User: The target is an AlpA family phage regulatory protein from Gammaproteobacteria.

Target sequence: MTERTNESILAPERREIERELTFHFGPLIGYENLPRALGYRSSHALRQAEARGTLPVKIFKVPGRRGKFAFAMDIADWMVGLRAAISPPAVSGTPQDEAAALKPNQE

Starting binder: SPEERYRNLLEIAIAVELQYERLVREDAEERRREGVSEEEVEEELREWAEGIPVPLRIALRAIERFLREAAAAQ

Predicted structure:
């Protein structure tokens, strides 16, 4: 329920980000562009995040297509959600909480 | 308000930049665990720093478009 609040408030911003993602990559982003679209250095880094369960968005197979895909809409939602982790004092107020919300790969 | 939307987009861009910095650090730690030399890891870090990550570029373009559209509406 609480996550709904951020999405409602930031719907215009999400739409603008989704527009830019869709313009550059299309609404469905395939494996060749997916690491870059999520900010990963390589497909190797993306696969490691997938194996660890730390990917920020769902990725899925499309029948008859090579590799995995993600929706531009889901990436936009993820980017908007990152704001909640760094928001001014209205956020939980601890850096660890923000780091945990972003799901950094700590060893 | 237009001011609030601009601020929200800017905060999203900042959040994306911070997330990118975390990903770069995680990648470096992983490379070290794979046995990559510190010299090679430092070179890889420098290469990452030379570019603007795609999510950040997308956020900045969204800000530019918002500003352009807001100015045209006035």
């Amino acid at each position: 329920m609480t996550e709904r609040t951020n999405e409602s408030i930031l719907a215009p911003e999400r739409r603008e980000i989704e527009r830019e993602l869709t313009f550059h990559f299309g609404p469905l982003i395939g494996y060749e562009n997916l690491p870059r679209a999520l900010g990963y250095r390589s497909s190797h880094a993306l696969r490691q995040a997938e194996a660890r369960g730390t990917l920020p968005v769902k990725i899925f197979k499309v029948p008859g297509r090579r590799g995995k895909f993600a929706f531009a809409m889901d990436i936009a939602d993820w980017m908007v959600g990152l704001r909640a982790a760094i928001s001014p004092p209205a956020v939980s107020g601890t850096p660890q909480d923000e780091a945990a919300a972003l799901k950094p790969n700590q060893e | 308000s237009p001011e609030e939307r601009y601020r929200n987009l800017l905060e999203i861009a900042i959040a994306v930049e911070l997330q990118y910095e975390r990903l770069v650090r995680e990648d470096a730690e992983e490379r070290r665990r794979e046995g990559v030399s510190e010299e090679e890891v430092e070179e890889e870090l420098r290469e990452w720093a030379e570019g603007i990550p795609v999510p950040l570029r997308i956020a900045l373009r969204a800000i530019e478009r918002f500003l352009r559209e807001a100015a045209a509406a006035q």

All structures and binding effects here are model predictions, so experiments might show something different.

If I drop the binder mutation Glu69 to Asp from the panel, do I miss a better binder?

Reply: No, predicted binding is about the same. On binder helix 3, Glu69 forms a salt bridge with target Arg19 but sits near the like-charged target Glu16. The shorter Asp has no steady target contact, so losing an attraction and a repulsion may cancel out. The starting design remains the reference, the best so far.

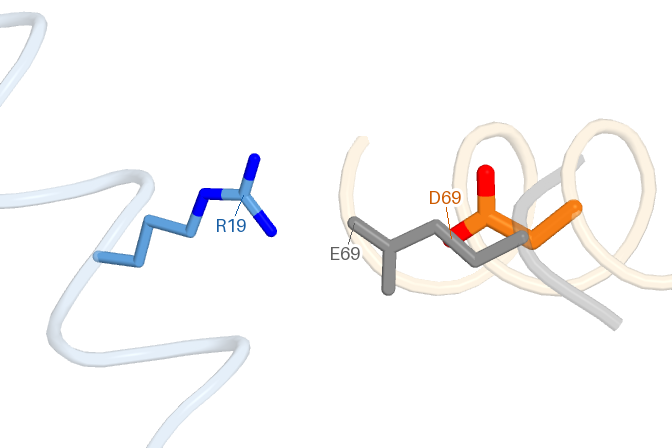
Binder Glu69 to Asp near target Arg19, with the old side chain gray, the new one orange and the target blue. Dashes in these pictures mark polar contacts in a single prediction; the text goes by what most predictions agree on, which may be fewer bonds.

User: Is Tyr20 to His better, worse or the same as the reference?

Reply: Better, by prediction. Both rings only graze target Gly39 from helix 1, so the contacts do not explain the gain. His20 is carried forward in the new reference.

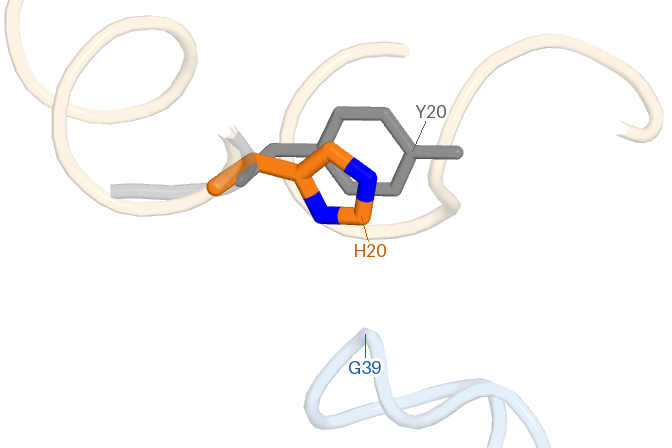
Binder Tyr20 to His beside target Gly39.

User: What would you expect from Glu11 to Asp, Glu44 to Lys and Arg65 to Phe together?

Reply: Expect much weaker binding. Asp11 keeps the salt bridge to target Arg83, but Lys44, on helix 2, turns a salt bridge with target Arg41 into a meeting of positive charges. Phe65 gives up the bridge to target Glu20 and rests against target Glu16. Lost charge pairing may contribute, though no mutation is isolated. The reference stays.

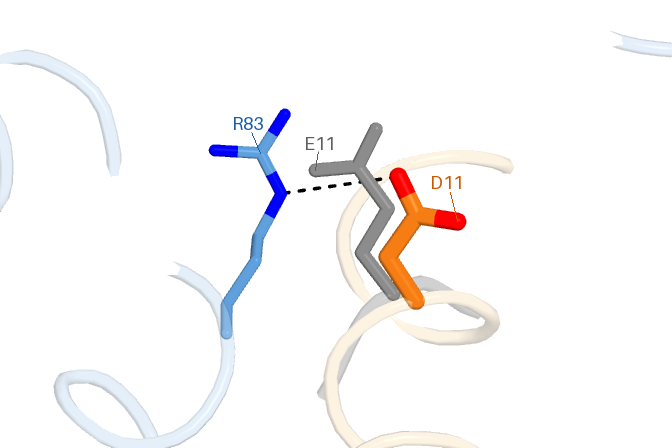
Binder Glu11 to Asp near target Arg83, with the old binder laid onto the new pose.

User: Is binding enhanced by Ile14 to Glu?

Reply: No, it is predicted to be essentially unaltered. In the reference, Ile14 on helix 1 has no lasting target contact, and Glu only brushes target Ile86. The position seems peripheral enough to accept a charge, and Ile14 stays.

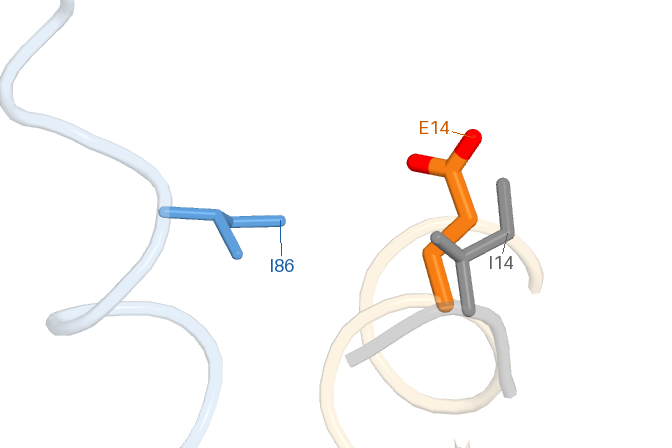
Binder Ile14 to Glu beside target Ile86.

User: Good or bad for binding: Leu23 to Gly, Arg31 to Tyr and Arg65 to Tyr?

Reply: Neither, as modelled. Gly23 loses the packing against target Tyr40, while Tyr31 replaces a repulsion from target Arg41 with a hydrogen bond. Tyr65 loses the salt bridge to target Glu20 but lies against target Glu16 and Arg19, hydrogen bonding to the latter. Gains and losses may balance, and the reference is unchanged.

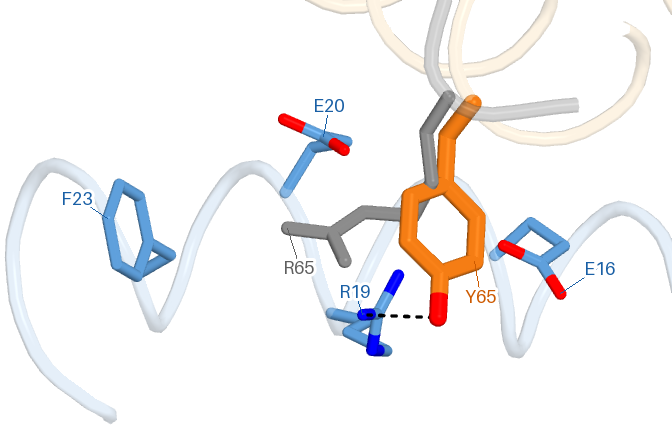
Binder Arg65 to Tyr with target Glu16, Arg19, Glu20 and Phe23.

User: After Ala15 to Ile, Leu23 to Met and Ile58 to Pro, how well does it bind?

Reply: Far less well, the prediction says, with no reliable placement on the target. In the reference, Ala15 meets target Leu82 and Ile86, Leu23 meets target Tyr40, and Ile58 nestles among target Glu20, Leu21, His24 and Met79. Proline could distort helix 3, and Ile15 could crowd its site, but their effects cannot be separated. None is kept.

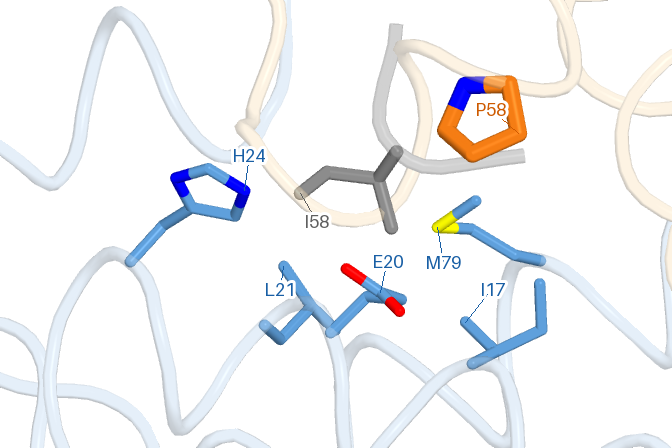
Binder Ile58 to Pro, laid onto the earlier design's pose, with target Ile17, Glu20, Leu21, His24 and Met79.

User: If I drop the variant with Val16 to Leu, Glu29 to Ala and Trp48 to Phe, do I miss a better binder?

Reply: Yes, keep it, as it is predicted to bind better. The longer Leu16 retains target Met79 and also reaches target Leu82. Phe48, on helix 2, lies against target Tyr40 and Arg41 as Trp did, and position 29 stays off the interface. Binder Leu9 and Ile12 also gain contact with target Ile17, while binder Gln19 shifts from target Leu82 to Trp78. Fuller hydrophobic packing along helix 1 is a plausible cause, though no single mutation can take the credit. All three enter the reference.

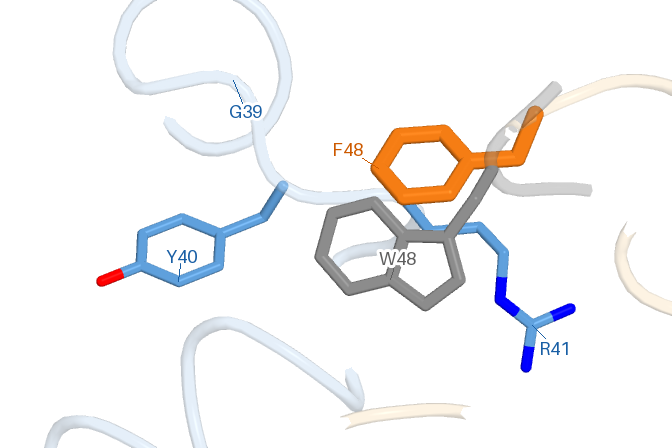
Binder Trp48 to Phe with target Gly39, Tyr40 and Arg41.

User: Is the combination of Arg5 to Lys, Phe48 to Ile and Arg65 to Glu better, worse or the same?

Reply: Far worse in predicted binding. Lys5 preserves the salt bridge to target Glu16, but Ile48 loses target Tyr40, and Glu65 puts a negative charge beside target Glu20, formerly its position's salt-bridge partner. Those last two changes are the likelier causes. The reference holds.

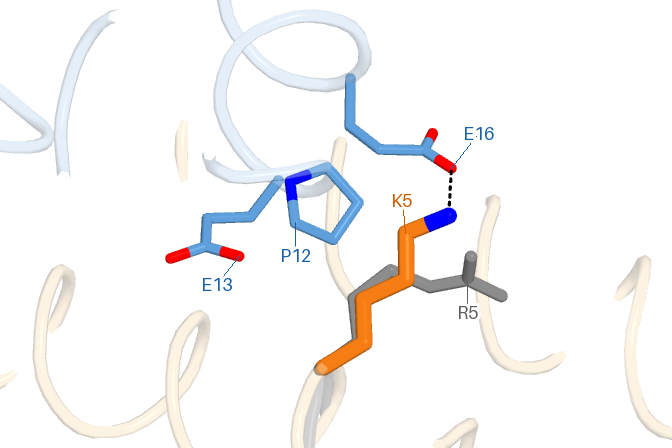
Binder Arg5 to Lys with target Pro12, Glu13 and Glu16.

User: What would you expect with Gln19 to Met, Ala59 to Lys and Ala62 to Val?

Reply: Expect much weaker binding, with no dependable bound arrangement. In the reference, Gln19 rests on target Trp78. On helix 3, Ala59 skims target Met79, and Ala62 skims target Glu16, Ile17 and Glu20. Larger side chains may not fit where these alanines face the target, although that is only an inference. The mutations are discarded.

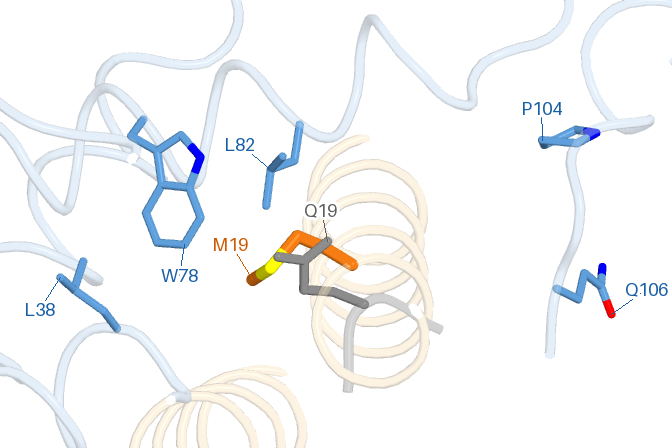
Binder Gln19 to Met with target residues including Leu38, Trp78 and Leu82.

User: Does Glu11 to Gln enhance binding?

Reply: No, computed binding is essentially unaltered. Gln loses contact with target Ile86 but still lies against target Arg83, with a hydrogen bond replacing the salt bridge. A negative charge therefore seems dispensable here. The reference keeps Glu11.

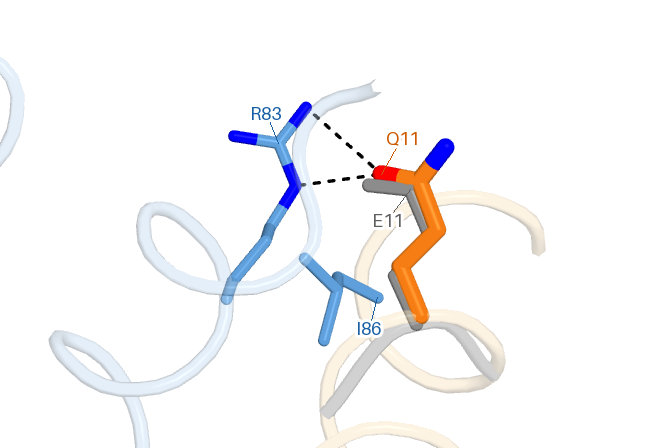
Binder Glu11 to Gln with target Arg83 and Ile86.

User: Good or bad: Leu9 to Gln, Glu30 to Lys and Phe48 to Met?

Reply: Very bad for predicted binding, and the binder's placement becomes uncertain. In the reference, Leu9 contacts target Glu13 and Ile17, Phe48 contacts target Tyr40 and Arg41, and Glu30 hardly reaches target Gln48. Making position 9 polar and removing the ring at 48 could weaken separate patches at once. None carries forward.

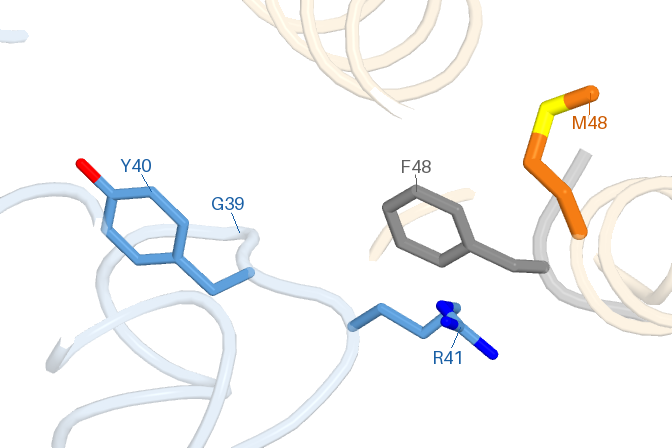
Binder Phe48 to Met, laid onto the earlier design's pose, with target Gly39, Tyr40 and Arg41.

User: After Val36 to Ala, how well does the binder bind?

Reply: About as well as before, by prediction. This loop position makes no consistent target contact with either side chain. The salt bridge from binder Asp27 to target Arg41 disappears, apparently at little cost. Val36 stays.

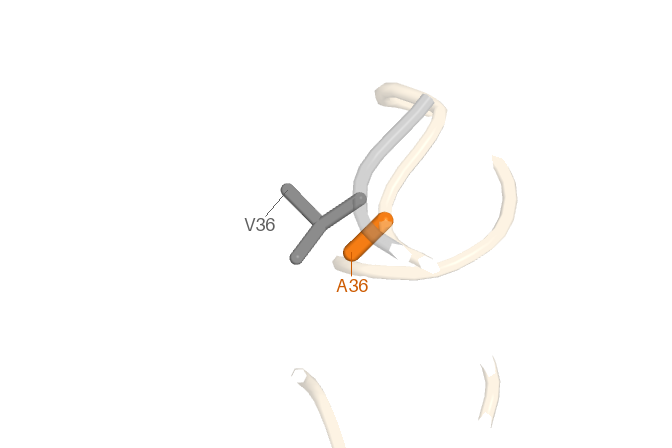
Binder Val36 to Ala, with no target residue close enough to draw.

User: Would dropping the variant with Asn8 to Lys, Pro55 to Met and Ile58 to Leu mean missing a better binder?

Reply: No, drop it, since predicted binding declines. Asn8 hydrogen bonds to target Glu13 and Arg83, whereas Lys loses those bonds and brings a positive charge near that arginine. Met55 keeps most of proline's contacts but loses target Met79. Leu58 trades target Glu20 and Met79 for Phe25. Both the polar mismatch and the altered packing could contribute.

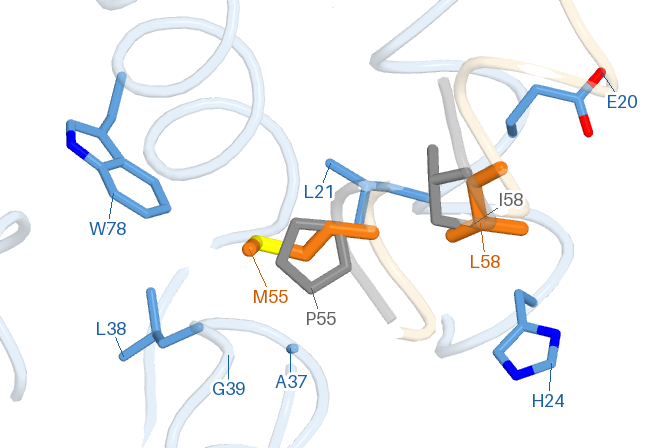
Binder Pro55 to Met and Ile58 to Leu with target Glu20, Leu21, His24, Ala37, Leu38, Gly39 and Trp78.

User: Are Glu11 to Asp, Glu44 to Lys and Phe48 to Ser together better, worse or the same as the reference?

Reply: Far worse, as predicted binding goes. Asp11 still touches target Arg83 but loses the salt bridge and the contact with target Ile86. Lys44 gives up only a glancing contact with target Arg41. Ser48 hydrogen bonds to that arginine, which may be a poor substitute for a ring lying against it and target Tyr40. Asp11 and Lys44 also appear together in round three, so their separate costs are unknown. The reference stands.

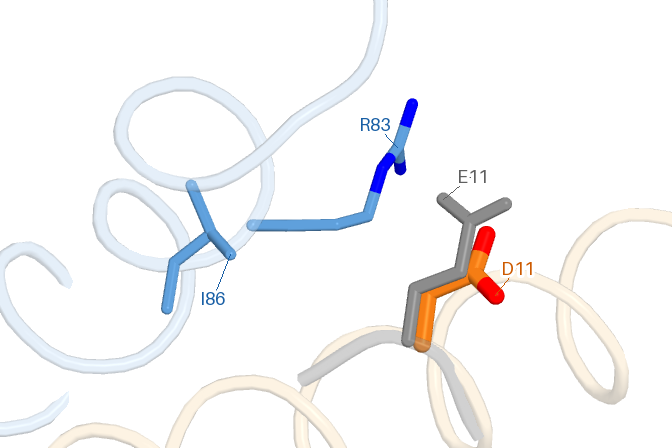
Binder Glu11 to Asp with target Arg83 and Ile86.

User: What would you expect from Pro55 to Ala?

Reply: Expect much weaker binding. Pro55, early in helix 3, fits against target Ala37, Leu38, Gly39, Trp78 and Met79. Ala only grazes target Arg36, Ala37 and Met79, and new contacts elsewhere do not compensate. This round isolates position 55, suggesting that the proline ring fills the site and perhaps steadies the local backbone. Pro55 stays.

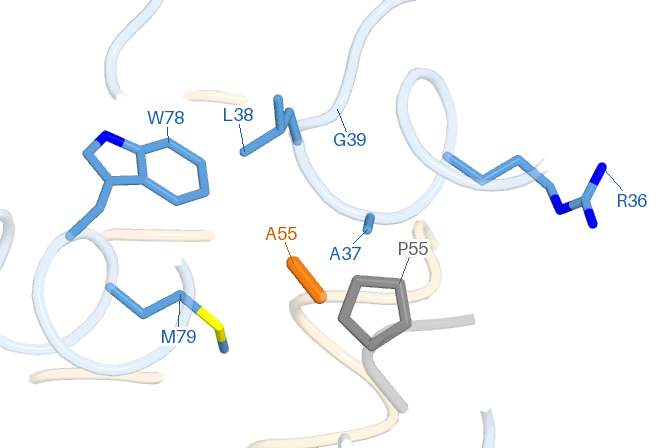
Binder Pro55 to Ala with target Arg36, Ala37, Leu38, Gly39, Trp78 and Met79.

User: Is binding enhanced by Leu16 to Pro, Gln19 to Glu and Ala62 to Met?

Reply: No, it is predicted to be greatly diminished, and no trustworthy complex emerges. Proline removes the leucine that meets target Met79 and Leu82, and may kink helix 1. Glu19 adds charge where Gln meets target Trp78, and Met62 adds bulk near target Ile17. Any of these could matter, and none is retained.

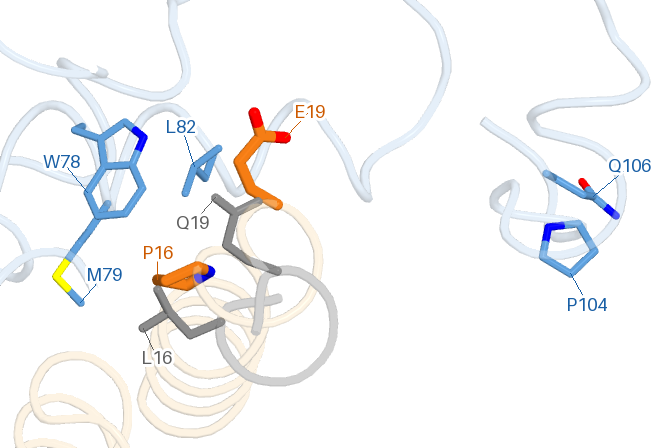
Binder Leu16 to Pro and Gln19 to Glu with target residues including Trp78, Met79 and Leu82.

User: Good or bad for binding: Leu16 to Phe, Gln19 to Arg and Val54 to Ile?

Reply: Bad, by a large predicted margin. Phe16 extends to target Ala37, Leu38, Gly39 and Trp78, and Arg19 hydrogen bonds to target Tyr40 and the Leu38 backbone. However, binder Pro55 loses target Leu38 and Gly39, Ile54 trades target Arg36 and Ala37 for His24, and binder Arg5 loses its bridge to target Glu16. The larger residues may displace Pro55, so new contacts need not mean a better fit. The reference is unchanged.

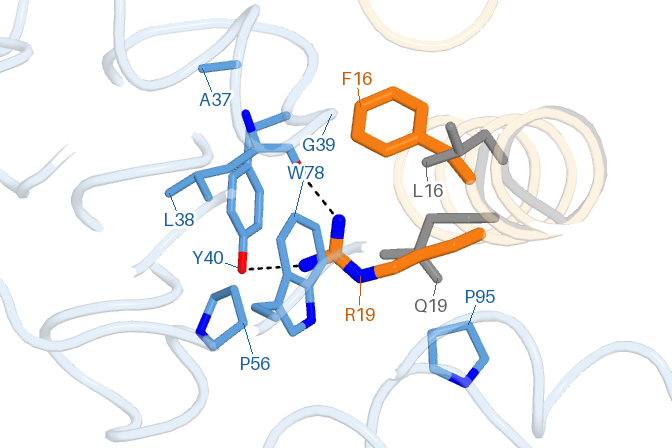
Binder Leu16 to Phe and Gln19 to Arg with target residues including Ala37, Leu38, Gly39, Tyr40 and Trp78.

User: After Arg5 to Lys, Arg22 to Lys and Leu23 to His, how well does it bind?

Reply: It is expected to bind about as well as before. Lys5 keeps the contact with target Pro12 and the bridge to target Glu16, while position 22 remains off the interface. His23 still meets target Tyr40 and adds a hydrogen bond to the backbone of target Gly39. These mutations seem tolerated but are not adopted.

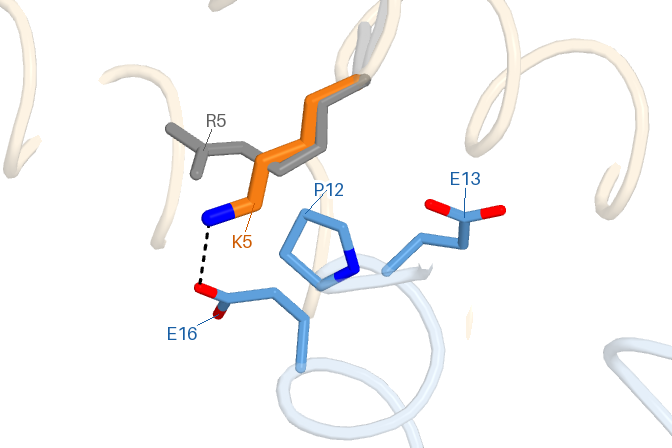
Binder Arg5 to Lys with target Pro12, Glu13 and Glu16.

User: Which design is best overall, and what does this target want from a binder?

Reply: The best is the reference from round seven, carrying Val16 to Leu, Tyr20 to His, Glu29 to Ala and Trp48 to Phe. It is predicted to bind far better than the start, with a confidently modelled interface.

Final binder: SPEERYRNLLEIAIALELQHERLVREDAAERRREGVSEEEVEEELREFAEGIPVPLRIALRAIERFLREAAAAQ

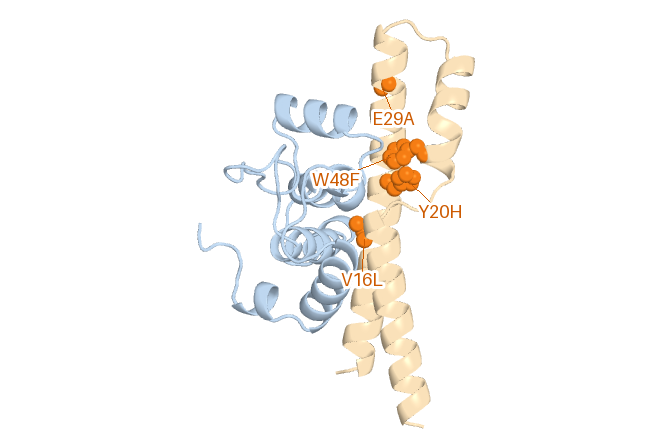
The final complex, with the target pale blue, the binder pale orange and side chains that differ from the start as orange spheres.

The predictions favor a closely fitted hydrophobic center. The clearest case is proline at binder position 55, against target Ala37 to Gly39, Trp78 and Met79, flanked by binder Val54 and Ile58. On helix 1, they favor Leu16 against target Met79 and Leu82, with binder Leu9 and Ile12 covering target Ile17. An aromatic ring at binder position 48 appears to suit target Tyr40 and Arg41. Binder His20 is preferred to Tyr for reasons the contacts leave open.

Around that center, they favor complementary polar groups: Arg or Lys at binder position 5 for target Glu16, Asn at 8 for target Glu13 and Arg83, and Glu or Gln at 11 for target Arg83. Binder Arg65 pairs with target Glu20, though Tyr is tolerated in one combination. Binder positions 14, 23, 36 and 69 look permissive.

The predictions argue against shrinking binder Pro55 to Ala. Less certainly, because the mutations come in groups, they disfavor proline at binder positions 16 and 58, extra bulk at 59 and 62, Phe at 16, loss of the ring at 48, and new like charges beside target Glu20, Arg41 or Arg83.